# Substitutions in a nanobody modelled against an actinomycete nitroreductase

The target, a nitroreductase family protein from Actinomycetes, has the sequence: MTEISKIISGRWSPREYDPDFSISSEEMNQLLEAARWAPSAMNTQEWWFVPGIRGDKNYEVLRRAVAGFSDWALDASGLILNIHQEYPSRHGLDFGPYDLGSAVQNMLLQAEVMGLHMRPFATFDRELVSREFQIAAPYVPFTMCTVGKAPAGLTKDRERKPLQQLLWENHQA

The starting binder, a 115-residue nanobody (VHH), has the sequence: QVQLQESGGGLVQAGGSLRLSCAASGSNFSFNDWTWYRQAPGKQREWVATMFFNGFTFYASSVEGRFTLSRDNAKNTVYLQMNSLKPEDTAVYYCNLLKPPKQYWGQGTQVTVSS

Predicted starting complex, target first:
């Protein structure tokens, strides 16, 4: 058995949030600071975020983009739109979504440290957010995150493939 | 208010060189990326090159080795040195600057490469 940090193994993505919990702007800034320290190809940091806290102008736009697409997310205290830059690839690779994923993962782990819960998701009105936030090519509204607190007593064990099944082995019979 | 002005376009023989400039005003741009696009008649605008805030540069394969980005931070200006020009490089060249939540575009400068 391989031991790892409980922050990594213990975090999970809730489908419900306490609608009475309110994240502070300081807590949101801590999540964004964690994202800021993620690695990126050649340190180009081609990621951007639109954070919204329930009651602010960004949140009102983001909740309209979520409504009818991911209604479970509407109880979250915060919504974050995750944006990357799309470039013609280097050596056939586009690192935009890859680097954004690193930044988002830092946020997820930071949230766990802070006793918050986050869920990344991809089902929302991209045309609405692009129009309202003036996001145009080469920038892509890729995913969103909810942030808040799950109701007490909710946990979920997650099934994970055995470690050996992640290894790409070139063993011929 | 952020404004971009391209300059340095013109008519040049194949094999020649031009240097384009994009000067920005109205803000501090030390953490912003600069991109050149071009658009030939009847074609869609295509990406040419990007200078990231940290000085790294990426080039489209069609121009790599021939075009070089540089900048002068004191003048808020990015330069595109275009060498070994080909007729296929004929286009209006546009400068783009991302300063979230907005992208800013210049008016464009015509480059014409004759054979």

Residues are numbered sequentially along each chain, without an antibody numbering scheme. All structures and binding effects described here are computed, and none is measured.

The site combines loop and strand residues of the target. The binder's CDR2 lies along the loop from Met42 to Gln45 and reaches Tyr87 and Arg90, while its framework residue Trp47 rests on Pro88. Its CDR3 meets the target's strand residues Trp48 and Tyr139. Each round alters the running best, initially the starting design, and is compared with it.

## 1. F52H

The CDR2 substitution F52H is predicted to strengthen binding and gives a new running best. Phe52 lies against the target's Thr44 and Tyr87. His52 keeps Thr44, exchanges Tyr87 for Glu46 and hydrogen-bonds to Gln85, so a smaller, polar ring seems to suit these polar neighbours. Elsewhere in the binder, Asp33 gains a hydrogen bond to the target's Tyr139 and Trp47 reaches Pro138, while Asn54 loses its bonds to the backbone of Met42 and Asn43.

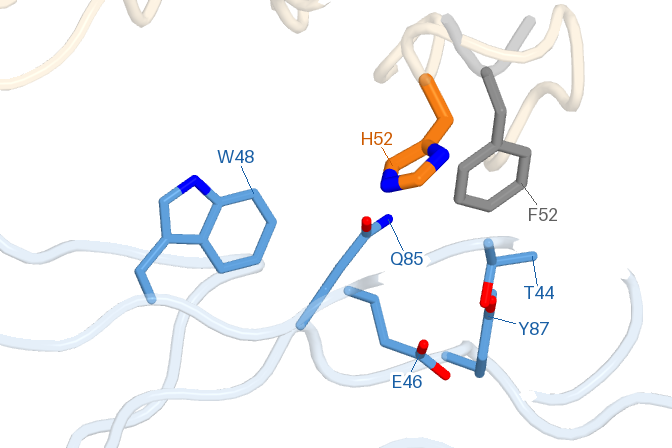
F52H near the target's Thr44, Glu46, Gln85 and Tyr87, with the old side chain gray, the new one orange and target residues blue. Each close-up shows one of several predicted models, with close polar atoms joined by dashes; the description keeps to bonds found in a majority of the models.

## 2. D33E, N54V and Y59V

Together, D33E in CDR1 and N54V and Y59V in CDR2 underperform in silico. The first lengthens the acidic side chain bonded to the target's Tyr139. The others replace residues that only graze the target, Asn54 at Met42 and Thr44, and Tyr59 at Pro88. The variant has no reliable pose, and the loss cannot be assigned to one substitution.

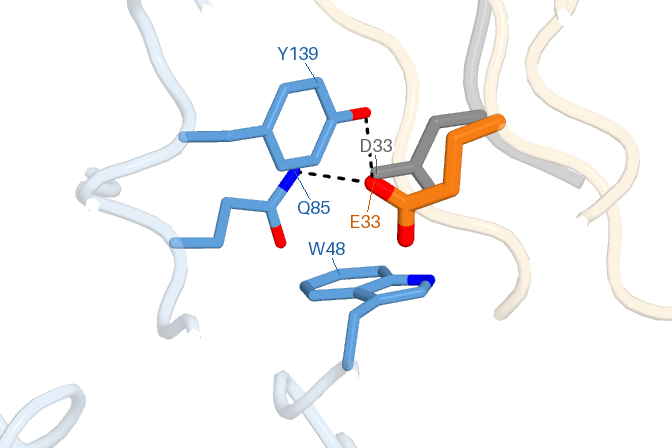
D33E beside the target's Trp48, Gln85 and Tyr139.

## 3. D33S, Y59I and Q103L

The combination of D33S, Y59I and Q103L comes out far behind in the prediction. Serine shortens and neutralises the binder's contact with the target's Tyr139, and isoleucine replaces the ring near Pro88. In CDR3, leucine cannot reproduce the hydrogen bond from Gln103 to the target's Gln134 backbone. Lost polar contacts may matter, but no trustworthy pose is available to show it.

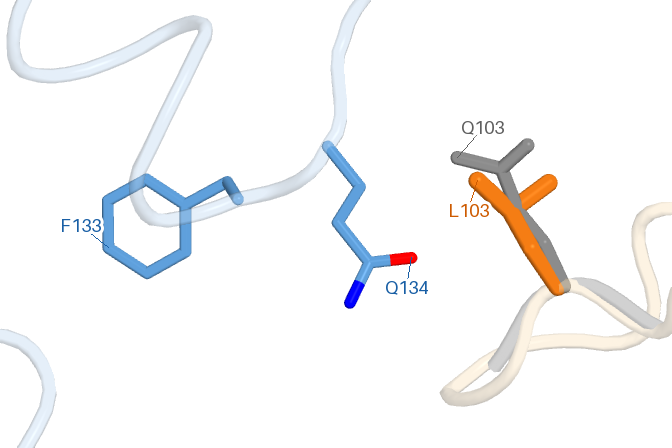
Q103L, laid onto the earlier design's pose, near the target's Phe133 and Gln134.

## 4. T35L

T35L, in CDR1, is predicted to weaken binding. Thr35 only brushes the target's Tyr139, whereas the larger leucine rests on Pro138. The binder's Asn54 recovers its bonds to the Met42 and Asn43 backbone, and Pro100 meets the target's Trp48, but Asp33 loses its bond to Tyr139. In this setting the added packing apparently does not repay the rearrangement.

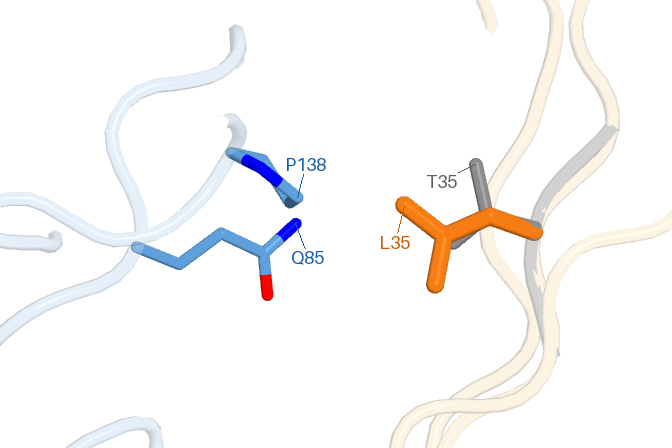
T35L near the target's Gln85 and Pro138, with the old binder laid onto the new pose.

## 5. F53L, F56Q and F58S

With F53L, F56Q and F58S, the design underperforms by a wide margin in silico. These CDR2 rings cover much of the site: Phe53 lies on the target's Thr44 and Gln45, Phe56 on Met42 and Thr44, and Phe58 on Tyr87 and Pro88. The variant cannot be placed with confidence. Removing so much aromatic surface at once is a plausible cause, though the individual effects are unknown.

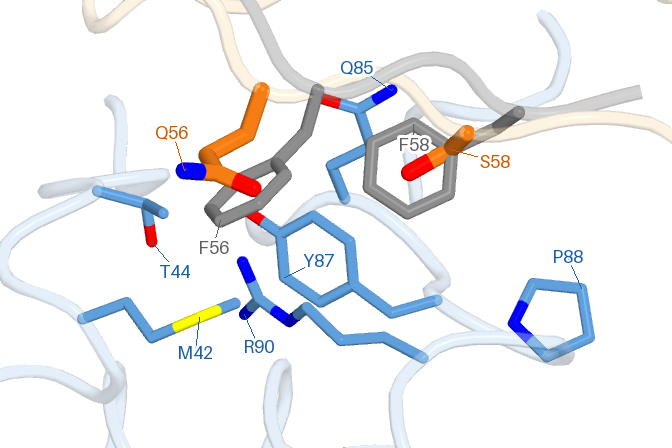
F58S and F56Q among the target's Met42, Thr44, Tyr87, Pro88 and Arg90.

## 6. L98F

The CDR3 substitution L98F is predicted to weaken binding greatly. Leu98 sits against the target's Trp48 and Tyr139. Phenylalanine could in principle stack with these rings, yet no dependable pose emerges. Its rigid bulk may be hard to accommodate there.

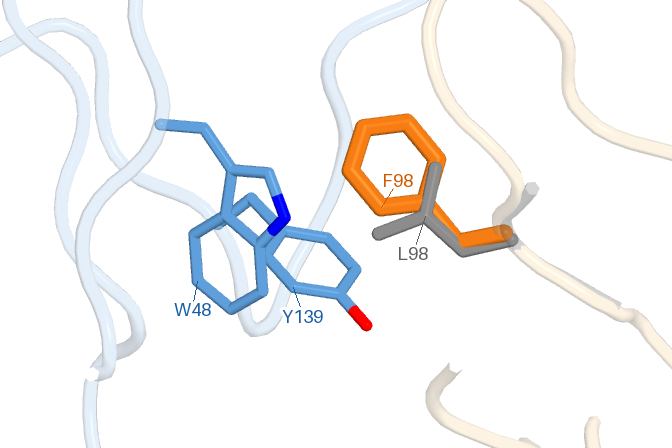
L98F beside the target's Trp48 and Tyr139.

## 7. Y59S

Y59S comes out behind in the prediction. Tyrosine and serine alike make only glancing contact with the target's Pro88, so local contacts do not explain the result. The binder's Asp33 loses its bond to Tyr139, while Asn54 regains its bonds to the target's backbone. Tyr59 may therefore act indirectly, by supporting the binder's shape.

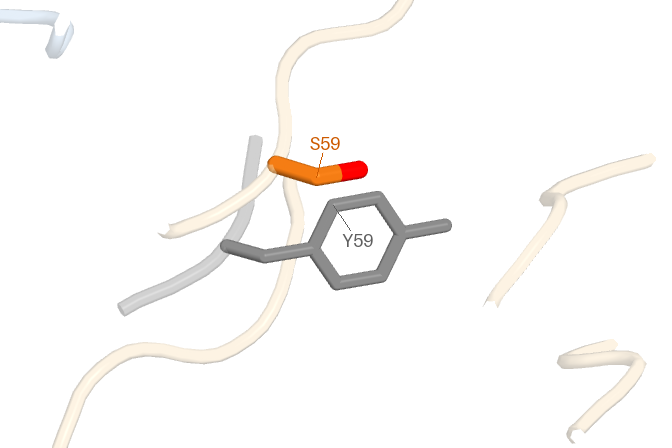
Y59S, with no target residue close enough to be drawn.

## 8. F56M

F56M leaves predicted binding essentially unchanged. Phe56 touches the target's Met42 and Thr44, and the flexible methionine retains only Thr44. An aromatic ring thus seems dispensable at this CDR2 position. The running best still carries F52H alone.

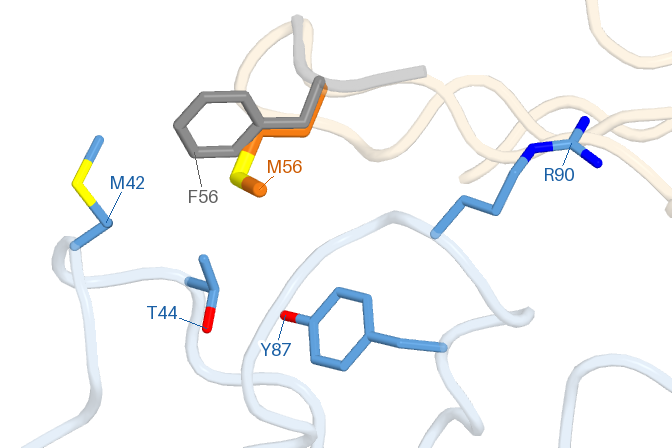
F56M near the target's Met42, Thr44, Tyr87 and Arg90.

## 9. D33Y, F53R and F56L

Combining D33Y, F53R and F56L puts the design far behind in the prediction. A bulky ring replaces the aspartate bonded to the target's Tyr139, a charged chain replaces the ring on Thr44 and Gln45, and leucine replaces the ring on Met42 and Thr44. The first two are the more drastic chemical changes, but without a credible pose or separate tests the cause remains open.

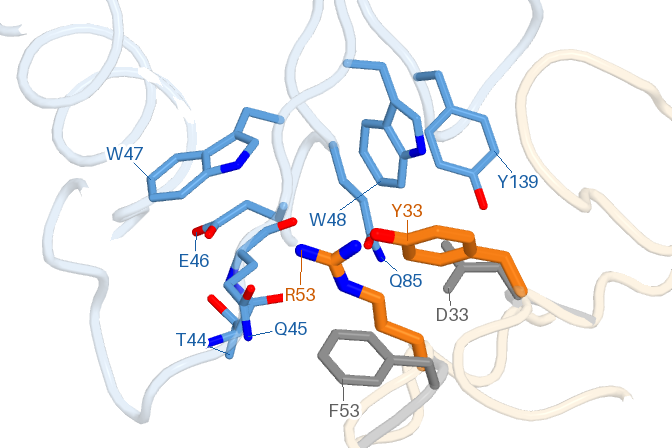
D33Y and F53R, laid onto the earlier design's pose, near the target's Thr44, Gln45, Trp48 and Tyr139.

## 10. D33A

On its own, D33A is predicted to weaken binding sharply. Alanine removes the carboxylate that hydrogen-bonds to the target's Tyr139, along with most of the side chain lying against that ring, and the pose becomes uncertain. This isolates Asp33 as important, although the cause could be the bond, the charge or a role in shaping CDR1.

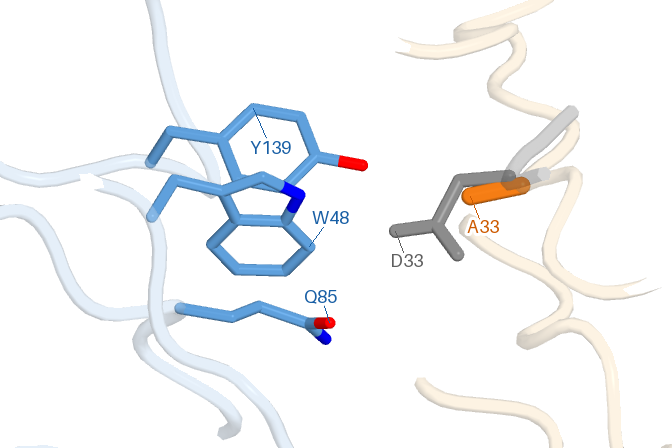
D33A beside the target's Trp48, Gln85 and Tyr139.

## 11. L98M

L98M underperforms heavily in silico. Methionine is hydrophobic and close to leucine in volume, yet the arrangement against the target's Trp48 and Tyr139 gives way to an unreliable pose. Bulk alone therefore cannot explain the sensitivity of position 98, and hydrophobicity is evidently not sufficient.

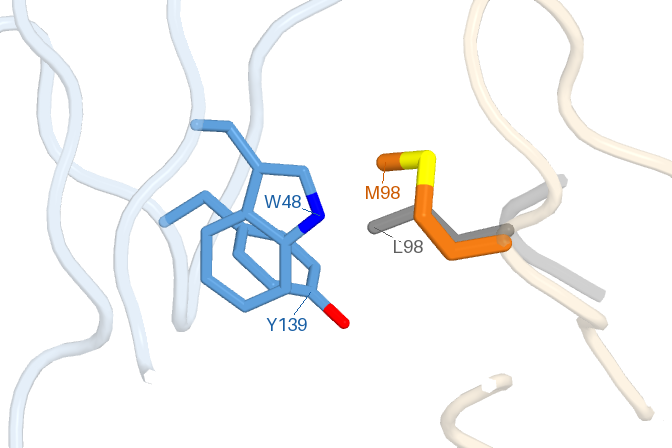
L98M beside the target's Trp48 and Tyr139.

## 12. F56L, F58Y and L98Q

The set F56L, F58Y and L98Q is predicted to weaken binding substantially. It shrinks the side chain on the target's Met42 and Thr44, adds a hydroxyl to the ring on Tyr87 and Pro88, and places an amide by Trp48 and Tyr139. No convincing pose results, and the three effects cannot be separated.

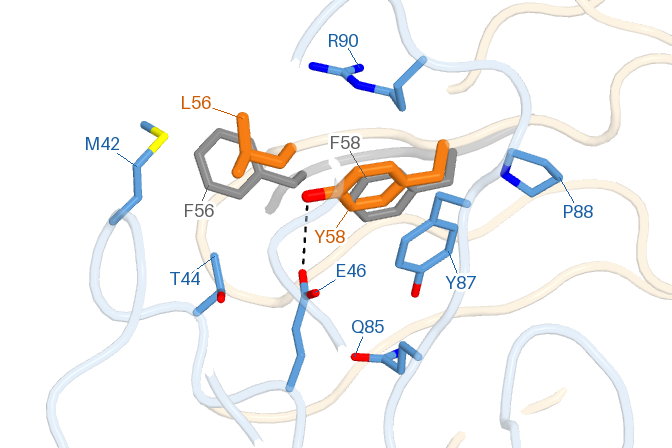
F58Y and F56L among the target's Met42, Thr44, Glu46, Tyr87 and Pro88.

## 13. T35L, F56V and F58H

T35L, F56V and F58H together outperform the running best in silico, and all are carried forward. Leu35 reaches the target's Pro138 and Tyr139, and the compact Val56 preserves contact with Met42 and Thr44. His58 gives up Pro88, stays on Tyr87 and adds a hydrogen bond to Glu46 that phenylalanine cannot make. The binder's Trp47 and Thr50 also close on Tyr87, Thr50 with a hydrogen bond, while Asp33 loses its bond to Tyr139.

No single substitution can take the credit. Since T35L alone falls behind in round 4, its effect may depend on the CDR2 changes, or they may outweigh its cost. The Asp33 bond, lost both times, is apparently not essential.

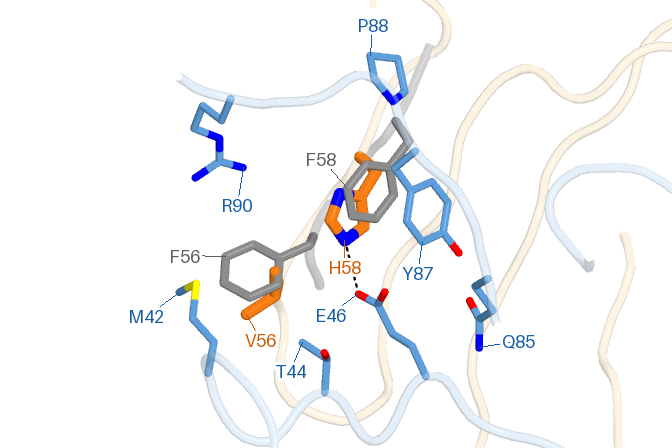
F58H and F56V among the target's Met42, Thr44, Glu46, Tyr87 and Pro88.

## 14. L35I

L35I comes out behind the new running best in the prediction. Both isomers lie on the target's Pro138 and Tyr139. However, the binder's Thr50 loses its hydrogen bond to Tyr87, while its framework residue Glu64 gains contact with Arg90. Branching closer to the backbone may shift how the binder sits.

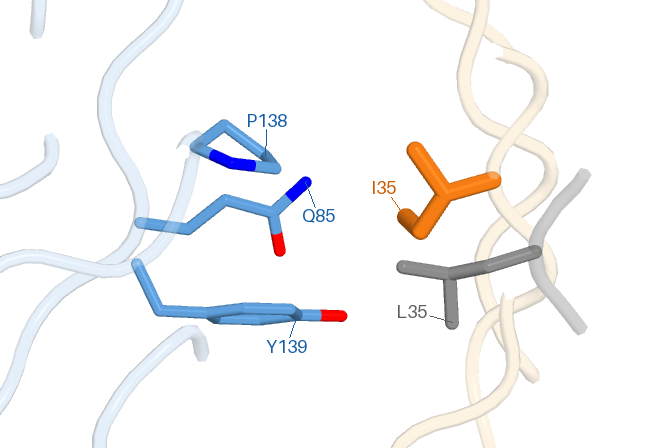
L35I near the target's Gln85, Pro138 and Tyr139.

## 15. L35I, F53L and P100D

Taken together, L35I, F53L and P100D underperform markedly in silico, with no dependable pose. Besides repeating the unfavorable change beside the target's Pro138 and Tyr139, they remove the ring on Thr44 and Gln45 and swap the rigid CDR3 proline on Trp48 for a charged residue. The drop exceeds that of L35I alone, suggesting a further cost from one or both of the others.

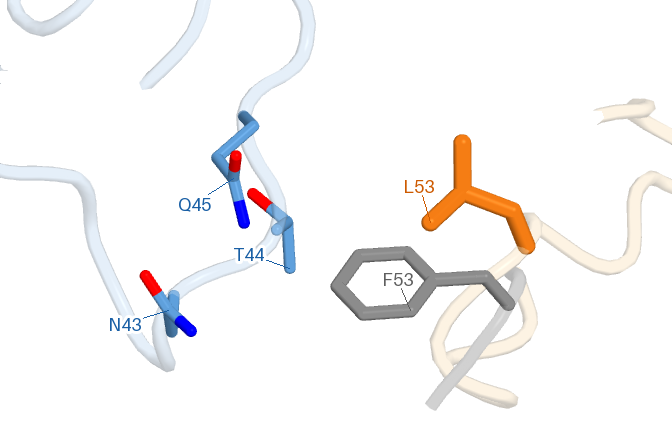
F53L beside the target's Asn43, Thr44 and Gln45.

## 16. L98Q

L98Q alone is predicted to strengthen binding and joins the running best. Gln98 lies against the target's Trp48 and Tyr139, as leucine does, so the contacts do not explain the gain. An amide may suit the polar edges of these rings, though no new hydrogen bond appears. The same substitution is part of the unfavorable set in round 12, but with different partners and on an earlier design.

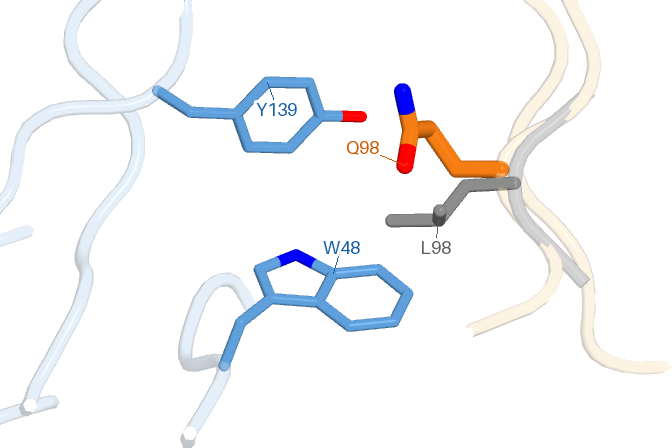
L98Q beside the target's Trp48 and Tyr139.

## 17. H52Y

With H52Y, the design falls far behind in the prediction. In the running best, His52 touches the target's Thr44, Glu46 and Tyr87 and hydrogen-bonds to Glu46. Tyrosine bonds to Gln85 instead and leaves Tyr87. The binder's Trp47 and Thr50 also lose Tyr87, with Thr50 turning to Gln85. The larger ring seems to disrupt the contacts around Tyr87, consistent with histidine also outperforming phenylalanine here.

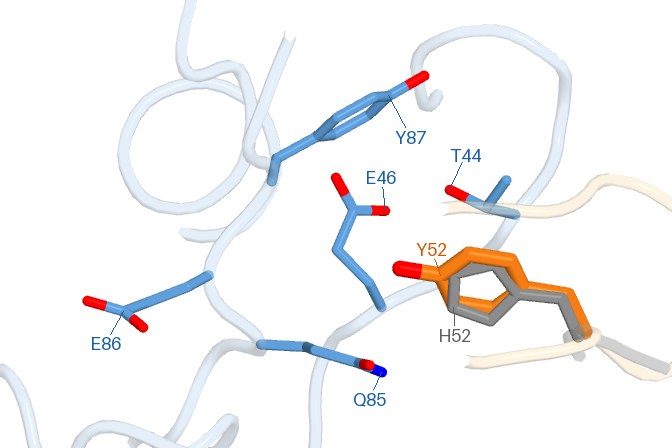
H52Y near the target's Thr44, Glu46, Gln85 and Tyr87.

## The resulting design and what the target favors

The best design overall comes from round 16 and carries T35L, F52H, F56V, F58H and L98Q. It comes out far ahead of the start in the prediction, with a moderately confident interface.

Its sequence is: QVQLQESGGGLVQAGGSLRLSCAASGSNFSFNDWLWYRQAPGKQREWVATMHFNGVTHYASSVEGRFTLSRDNAKNTVYLQMNSLKPEDTAVYYCNLQKPPKQYWGQGTQVTVSS

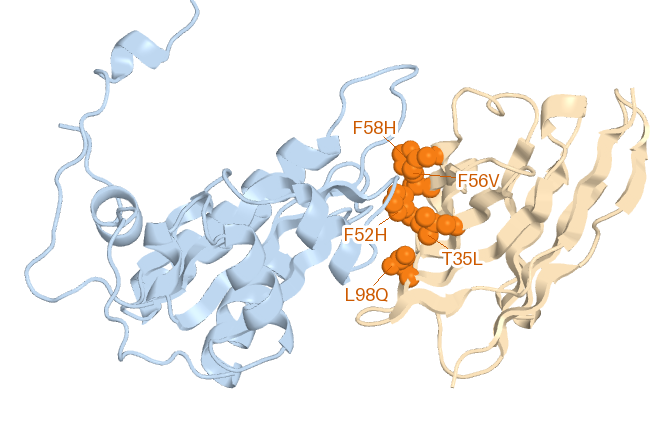
The final complex, with the target pale blue, the binder pale orange and side chains that differ from the start as orange spheres.

The predictions favor a CDR2 that engages the target's Glu46 and Tyr87 together. Small polar rings at binder positions 52 and 58 hydrogen-bond to Glu46 and touch Tyr87, supported by Thr50 and Trp47. Along the target's Met42 to Gln45 loop, the model keeps the ring of Phe53 and the backbone bonds of Asn54, while a compact valine suffices at position 56.

Around the target's Trp48, Pro138 and Tyr139, the predictions favor glutamine at binder position 98, alongside Pro100, and leucine at 35 when accompanied by the CDR2 changes. The binder's Tyr37 and Gln103 bond to the target's backbone at Ala137 and Gln134, and Glu64 forms a salt bridge with Arg90, though none of these is tested alone.

The predictions disfavor larger rings at binder position 52, phenylalanine or methionine at 98, isoleucine at 35, and stripping several CDR2 rings at once. They also favor retaining Asp33 and Tyr59, whose truncation is costly even though neither is a main contact in the final model.